Designing a small binder for a DUF4843 domain-containing protein

The binder covers a mostly helical surface on a DUF4843 domain-containing protein from Bacteroidales. A patch of nonpolar and aromatic side chains forms the middle of this surface, with acidic residues around its edges. The target sequence may represent just one domain of the protein.

Target sequence: MKMKNRYIVVFLSLLIGLSACDEREPGTFQNISGIYFNNRSSASALQDSIDVTFVYESGDDMEIPVKIQLLGRPVDESRPVDIRVSSENAVEGTDYVLSDKVEIPAGASGINYIVTLKRTESLKTMKKTIYMELRANDYFALPVTEEIQAGGDTVSTLRYRIIFSDMFTSAPVAWEENLLGAFSQQKFELICDVLDVAPADFNDVSVMTFAMQVYISSEMTQYVKEQEEKKNAGEEFDENAFDGNGDPLTFKKN

Starting binder, 64 residues: MRRREFTEKQRERMEAAIKIFAIILDFFLEANGLTKDSYDDERFQKELDKLFKAFRKILKKIKE

In silico complex, binder last:
């Protein structure tokens, strides 16, 4: 029994020694560093996702900044962030590109981690989602896990989703059916192609004005008429000026 | 593909001409009290057609 009692005394002495050796006690506890996702809407509400579309983009890439915020004092060295990125339906390299390193630089209070989205053809028929999750490491704890919104919904500070597509969920805000007729993606693309209108102009009512849409209506109606005349004459014509039934597209009030 | 039908100089001139025409068109619509619900009123279609025909001649010259 002496040996068991000695182990108990030694074990308790080690425990007491660890506690009693609090000369290094958490005076440094005040320097515990944390990280969290701090992505905010224009109204400063915390978001745990973003839903973006390529339809208003002229290019094939879109950069998404993902804010990772330091909780604690900045230090004079770069410290790595452990972040897990995954997807069920997007492939790294093909559908998105990540930076090789994720670090909080010396003196910084956070970073914008850039995720570059690629405009692949499959986005025209499906949404893709990138999941991001912060992980604790030797440099950063995760002391904040979620925020409760005024409506009772919770918003994660540890997880972030990037949802992306190349599809319309609704007609552009500036599209006036009294001027351009019923919206379709085919009509939108034809306008941008034939008249050299930037796709983003349809997302800006100060650019896509009443007069501008009267202009588009008239010019597109004339363009389709010319393509129909070419088709009837057996000449080369733009098939994109005709719908799936072979009828000419219309760009005017119903 | 259709964007490659014109030189960059032609596109610049087309863009400028379209901006100027949009201003003229806005003035015409406002001066006649036309709205997005009434812009196709037959009373003004003859004059609107003349405006567009004149502008298309300008665009045709730029595209040549």
């Amino acid at each position: 029994m002496k040996m068991k009692n000695r182990y108990i005394v030694v074990f308790l002495s080690l425990l007491i020694g660890l506690s009693a050796c609090d000369e290094r006690e958490p005076g440094t506890f005040q320097n515990i560093s944390g990280i969290y996702f701090n992505n905010r809407s224009s109204a400063s509400a915390l978001q745990d996702s973003i839903d973006v579309t390529f339809v208003y983009e002229s290019g094939d890439d879109m950069e998404i900044p993902v804010k990772i915020q330091l909780l604690g004092r900045p230090v004079d060295e770069s410290r790595p962030v452990d972040i897990r990125v995954s997807s069920e339906n997007a492939v790294e390299g093909t559908d998105y590109v990540l930076s090789d390193k994720v670090e909080i630089p010396a003196g910084a209070s956070g970073i914008n981690y850039i995720v570059t989205l690629k405009r692949t053809e499959s986005l025209k028929t499906m949404k893709k989602t990138i999941y991001m999750e912060l992980r604790a490491n030797d440099y950063f704890a995760l002391p904040v896990t979620e925020e409760i919104q005024a409506g009772g919904d919770t918003v994660s500070t540890l997880r972030y989703r990037i949802i992306f597509s190349d599809m319309f969920t609704s007609a552009p805000v500036a599209w006036e059916e009294n001027l351009l007729g019923a919206f379709s993606q085919q009509k939108f693309e034809l306008i941008c192609d034939v008249l050299d209108v930037a796709p983003a102009d349809f997302n800006d009512v100060s650019v896509m004005t009443f007069a501008m849409q009267v202009y588009i209506s008239s010019e597109m109606t004339q363009y389709v008429k010319e393509q129909e005349e070419k088709k009837n004459a057996g000449e080369e014509f733009d098939e994109n000026a005709f719908d799936g039934n072979g009828d000419p597209l219309t760009f005017k009030k119903n | 593909m259709r964007r490659r039908e014109f030189t960059e100089k032609q596109r610049e001139r087309m863009e400028a001409a379209i901006k100027i025409f949009a201003i003229i068109l806005d003035f015409f619509l406002e001066a006649n009290g036309l709205t997005k619900d009434s812009y196709d009123d037959e009373r003004f279609q003859k004059e609107l057609d003349k405006l567009f025909k004149a502008f298309r001649k300008i665009l045709k010259k730029i595209k040549e």

All structures and binding outcomes here are computed predictions, with no affinity measurements behind them.

The starting binder lays I18, F21, L25 and L29 of its first helix, and F52 and F55 of its second, across target residues F210, A211, M212, V214 and Y215. The loop between the helices reaches target E176, N178 and L179, while the N-terminal tail meets target D193, D196 and D238. Each mutant is made from, and compared with, the best design so far, called the reference. Mutations are always in the binder.

Mutant 1. Q: True or false: with R2K and R3I, the binder is no longer predicted to bind the target as well as the reference.

A: False; it is predicted to bind better. In the tail, K2 keeps the salt bridges that R2 makes to target D193 and D238, and also lies against V194 and Y223. I3 gives up the salt bridge from R3 to target D196, but rests against L195 and D196 and forms a backbone-to-backbone hydrogen bond with V194. Binder R4 gains a salt bridge to target D193, while binder I18 loses touch with M212 and binder D37 loses a hydrogen bond to K253. A closer-fitting tail plausibly outweighs these losses, though neither mutation can be credited alone. Both are carried into the new reference.

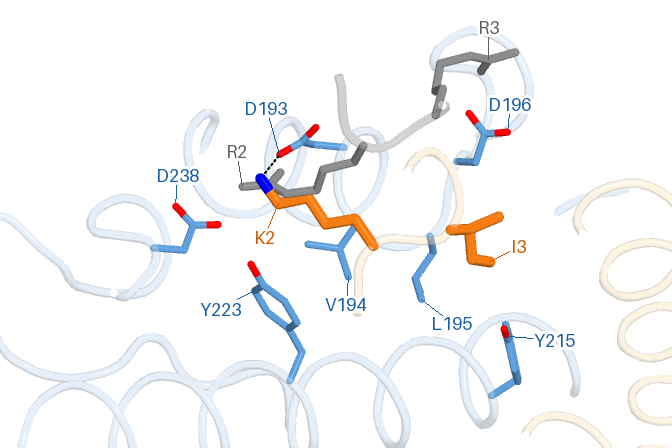
R2K and R3I near target D193, V194, L195, D196, Y223 and D238, with the old binder laid onto the new pose, old side chains in gray, new ones in orange and target residues in blue. These views use one predicted model apiece and draw its polar contacts as dashes; a bond that most other predictions lack is treated as absent in the text.

Mutant 2. Q: Can you tell me how predicted binding shifts, if at all, with L25Y and D26K?

A: It shifts sharply downward. In the reference, first-helix L25 nestles against target A211, V214 and Y215, while D26 only grazes A211. The mutant cannot be placed reliably on the target, so its contacts are unknown. A larger ring with a polar hydroxyl may fit the leucine's spot poorly, but the charge reversal at 26 could also contribute.

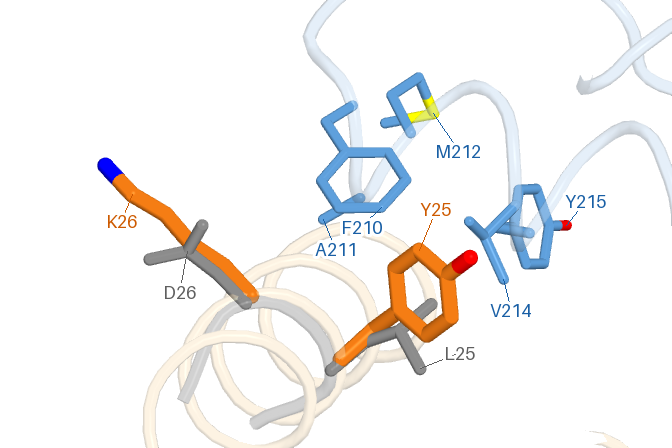
L25Y and D26K, laid onto the reference pose near target F210, A211, M212, V214 and Y215.

Mutant 3. Q: If L25I and T35L were made, would predicted binding suffer?

A: Yes, it would suffer badly. No dependable bound arrangement emerges. Isoleucine is as nonpolar as leucine, but branches closer to the backbone and may not fit target A211, V214 and Y215 in the same way. T35, in the connecting loop, only brushes target F210, yet replacing it could alter the loop's shape. The two effects cannot be separated.

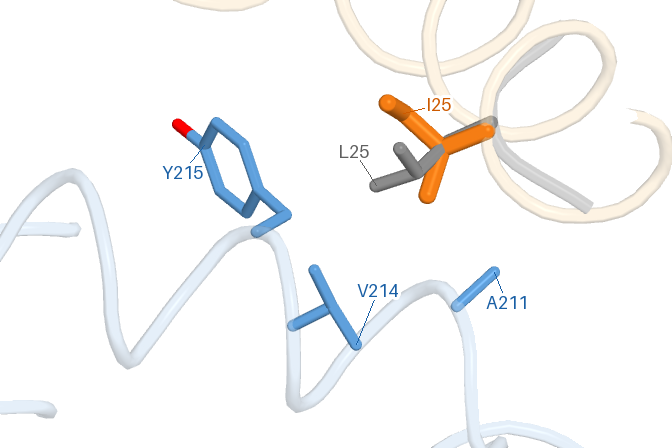
L25I, laid onto the reference pose beside target A211, V214 and Y215.

Mutant 4. Q: Could R4Q and I18V weaken the interaction with the target?

A: Unlikely; it is predicted to stay similar. R4, in the tail, makes a salt bridge to target D193 and a hydrogen bond to its backbone, whereas Q4 merely skims C192, D193 and D196. On the first helix, V18 still meets target Y215, as I18 does. Unless the mutations offset each other, the charge at 4 and the extra carbon at 18 both seem dispensable. The reference is unchanged.

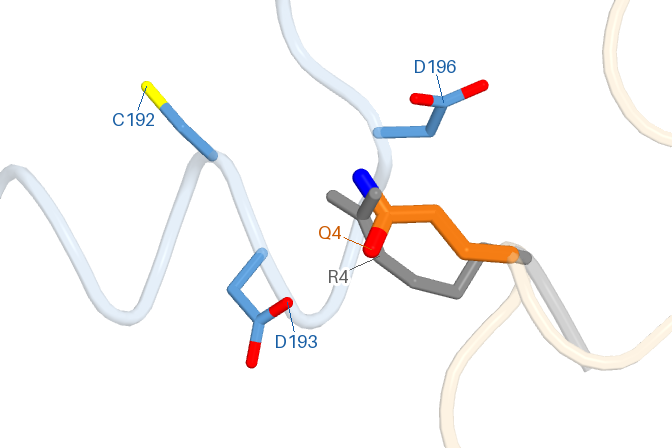
R4Q beside target C192, D193 and D196.

Mutant 5. Q: How do K2R and F21Y change affinity for the target?

A: They probably lower it a great deal, according to the prediction. The mutant has no trustworthy pose. K2R restores the starting residue, which can pair with target D193 and D238, so suspicion falls more on F21Y. F21 leans on target Y215 from the first helix, and an added hydroxyl could be costly if buried there without a partner.

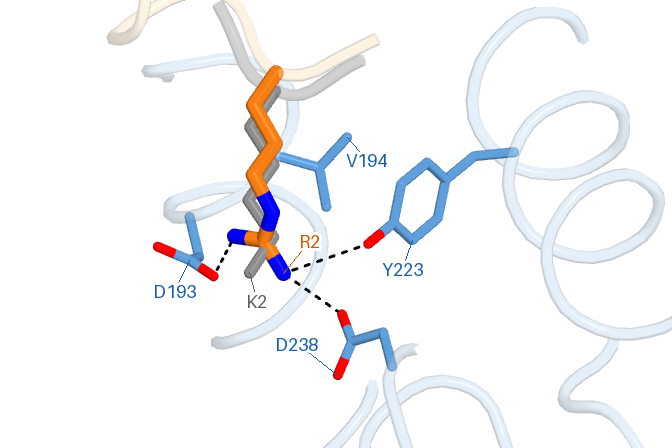
K2R with target D193, V194, Y223 and D238.

Mutant 6. Q: Is the R4K, T35Y mutant predicted to be a stronger or weaker binder than the reference?

A: Weaker. K4 keeps the salt bridge to target D193 but loses the hydrogen bond to its backbone. Y35 settles against target F210, which T35 hardly reaches, while neighbouring binder K36 loses some of its contact with E176. Since mutant 4 tolerates glutamine at 4, the bulky ring in the loop is the likelier cause, despite the contact it adds.

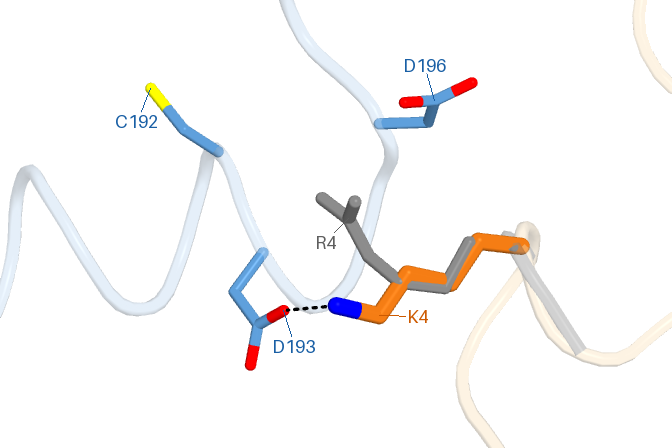
R4K beside target C192, D193 and D196.

Mutant 7. Q: True or false: with L25A and K36E, predicted binding falls short of the reference.

A: True, and by a wide margin. No reliable complex is found. Alanine removes most of the side chain that covers target A211, V214 and Y215. In the loop, K36 lies against target F210 and forms a salt bridge with E176, so glutamate would put like charges together. Either mutation could account for the loss.

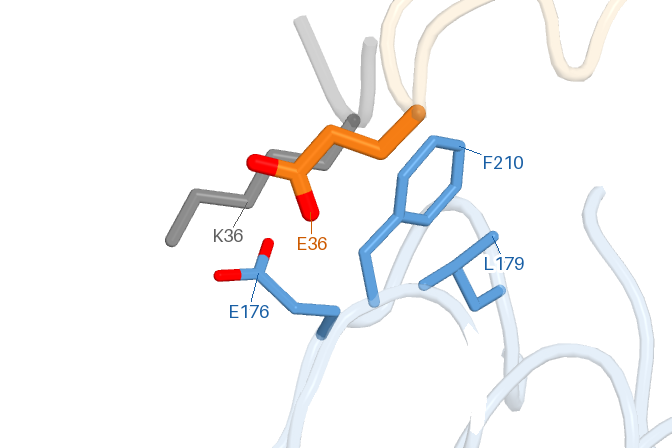
K36E, laid onto the reference pose near target E176, L179 and F210.

Mutant 8. Q: Which way does predicted binding shift, if at all, with R4F and R11K?

A: It shifts far downward. F4 makes no lasting contact with the target, so the bonds from R4 to D193 are gone. K11, on the first helix, stays at the fringe of target D196, like R11. Binder K2 also loses its salt bridge to target D238, and binder I3 its contact with D196. Given that glutamine at 4 seems acceptable, lost charge is an incomplete explanation; the nonpolar ring may unsettle the whole tail. A role for R11K is not excluded.

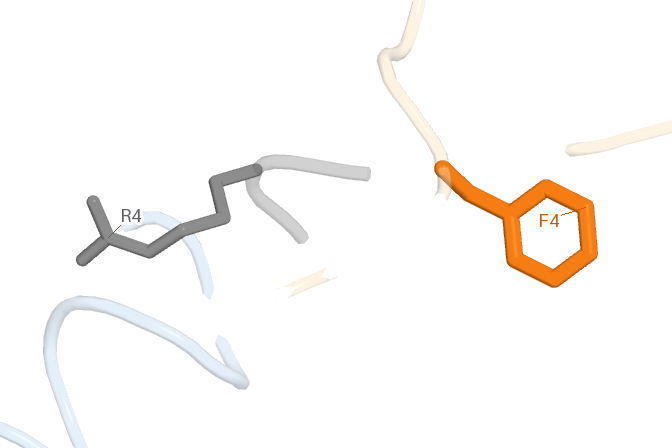
R4F, with the old binder laid onto the new pose and no target residue near enough to draw.

Mutant 9. Q: If R11Y and L48W were made, would binding be expected to suffer?

A: Yes, severely. The mutant's position on the target is left uncertain. In the reference, R11 only just reaches target D196, and second-helix L48 only just reaches V214, so these contacts do not explain the result. Tryptophan might crowd the interface or the binder's own core.

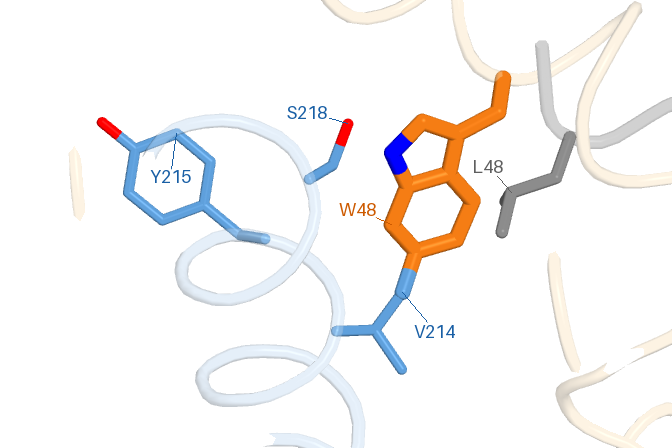
L48W near target V214, Y215 and S218.

Mutant 10. Q: Could A22L and Y39W weaken the interaction with the target?

A: Unlikely; they are predicted to strengthen it. On the first helix, A22 scarcely reaches target A211 and M212, whereas the longer L22 sits against M212 and Y215. In the loop, W39 keeps the contacts of Y39 with target L179 and F210, extends to V214, and forms a hydrogen bond with the backbone of N178. Both side chains appear to fill available space, and the tryptophan ring also offers an NH donor. Their separate shares are unknown. Both join R2K and R3I in the new reference.

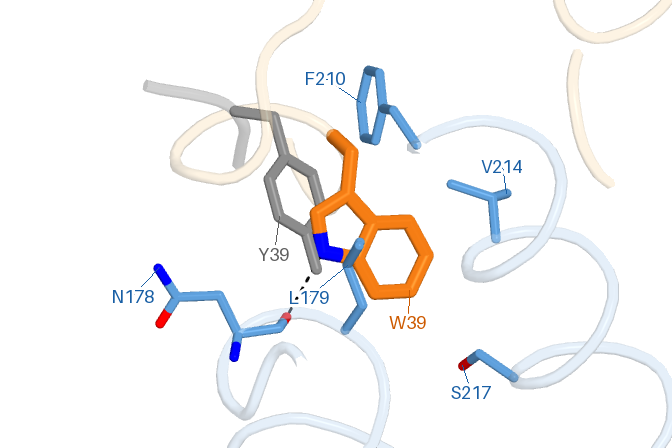
Y39W among target N178, L179, F210, V214 and S217.

Mutant 11. Q: How do K2R and L22M change affinity for the target?

A: They probably leave it about unchanged in the prediction. R2 keeps the salt bridges to target D193 and D238 and adds a hydrogen bond to Y223. M22 covers target M212 and Y215, as L22 does, and reaches A211. Elsewhere, small gains come with losses, including the contact between binder I18 and target Y215. Both positions seem to accept a similar side chain, which adds to the suspicion of F21Y in mutant 5. The reference stays.

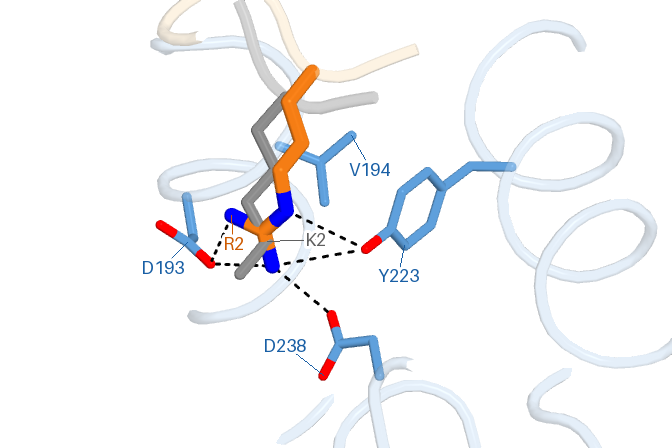
K2R beside target D193, V194, Y223 and D238.

Mutant 12. Q: Is the L29G, T35S mutant a stronger or weaker predicted binder than the reference?

A: Much weaker. L29, on the first helix, spans target F210, A211 and V214, but neither G29 nor S35 holds a contact with the target. Binder F21 also loses target Y215, and the tail's hold on D193 loosens. Glycine removes a nonpolar side chain and tends to destabilize helices, which could explain such distant effects. However, every mutant altered at T35 fares worse, so T35S may share the blame.

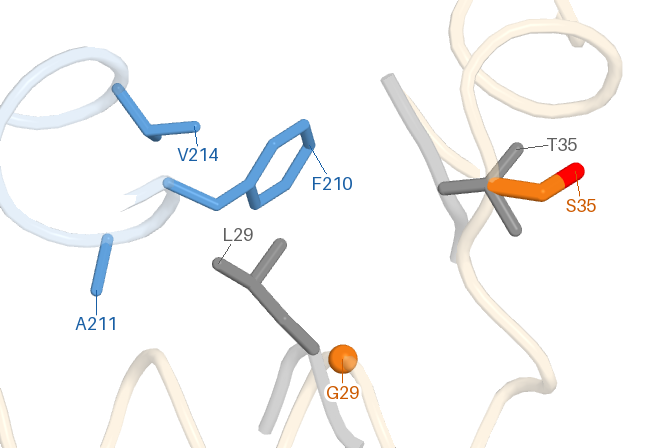
L29G and T35S near target F210, A211 and V214.

Mutant 13. Q: True or false: with R13K and D26Q, the binder is expected to bind less well than the reference.

A: False; it is expected to bind about as well. Both positions are on the first helix. Neither R13 nor K13 engages the target consistently, and Q26 grazes target A211 just as D26 does. These polar exchanges probably matter little because they lie outside the main interface. Neither is kept.

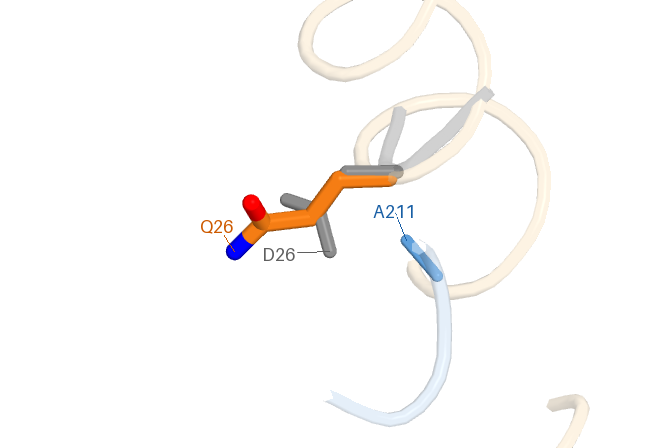
D26Q next to target A211.

Mutant 14. Q: Can you tell me how predicted binding shifts, if at all, with D26Q and F52E?

A: It shifts downward. Q26 again only skims target A211. On the second helix, F52 covers target V214, Y215 and S218, while E52 retains only S218. Binder L22 and L48 pick up contacts, but L25 loses target Y215, L29 loses V214, and D37 loses its hydrogen bond to N178. D26Q appears harmless in mutant 13, which points to F52E. A charged carboxylate is probably a poor substitute for a ring on this nonpolar patch.

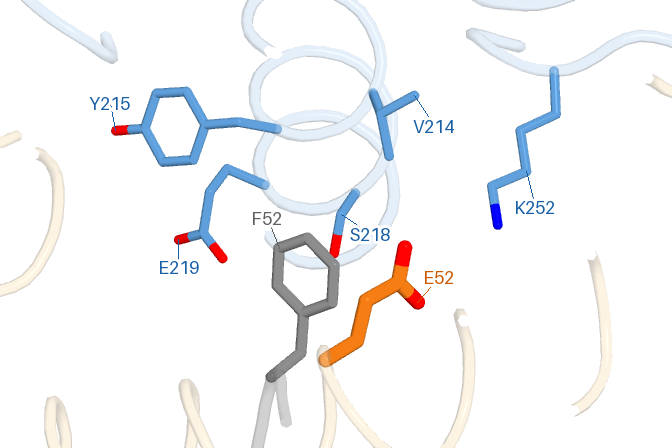
F52E near target V214, Y215, S218 and E219.

Mutant 15. Q: If F52E and F55D were made, would predicted binding suffer?

A: Yes, it would suffer greatly. No credible pose remains. In the reference, both second-helix rings touch target Y215, and F55 also touches E219. Two acidic replacements would strip away nonpolar cover and could repel E219. The drop exceeds that of mutant 14, suggesting that F55D adds damage of its own.

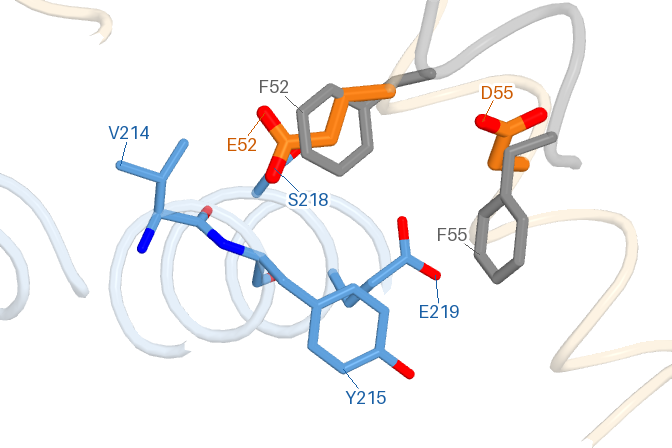
F52E and F55D, laid onto the reference pose near target V214, Y215, S218 and E219.

The best design overall is mutant 10, carrying R2K, R3I, A22L and Y39W. It is predicted to bind better than the starting binder, and its interface is modelled with confidence.

Final binder: MKIREFTEKQRERMEAAIKIFLIILDFFLEANGLTKDSWDDERFQKELDKLFKAFRKILKKIKE

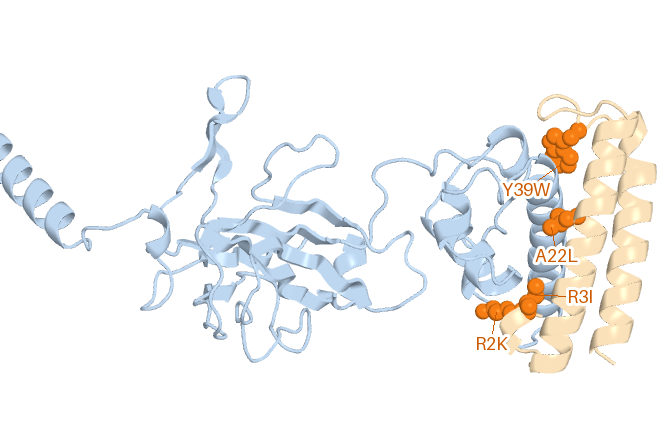
The whole final complex, with the target in pale blue, the binder in pale orange and side chains that differ from the start as orange spheres.

What does this target want from a binder? The predictions favor close-fitting nonpolar cover over target F210, A211, M212, V214 and Y215. The binder supplies it with phenylalanine at 21, 52 and 55, leucine at 25 and 29, leucine or methionine at 22, and isoleucine or valine at 18. In the loop, they favor W39 beside target N178, L179 and F210, along with the original T35.

At the edges, the predictions favor positive charges facing the target's acids: lysine or arginine at binder position 2 for D193 and D238, and K36 for E176. Binder R56 pairs with target E219, and binder D37 hydrogen-bonds to N178, though neither is tested. The favored tail has isoleucine at 3 against target L195, and arginine or glutamine at 4.

The predictions argue against acids at 36, 52 or 55, against shrinking or reshaping L25 and L29, against a hydroxyl on F21, and against large rings at 4, 35 or 48. Because every mutant carries a pair of mutations, these preferences for single positions remain inferences.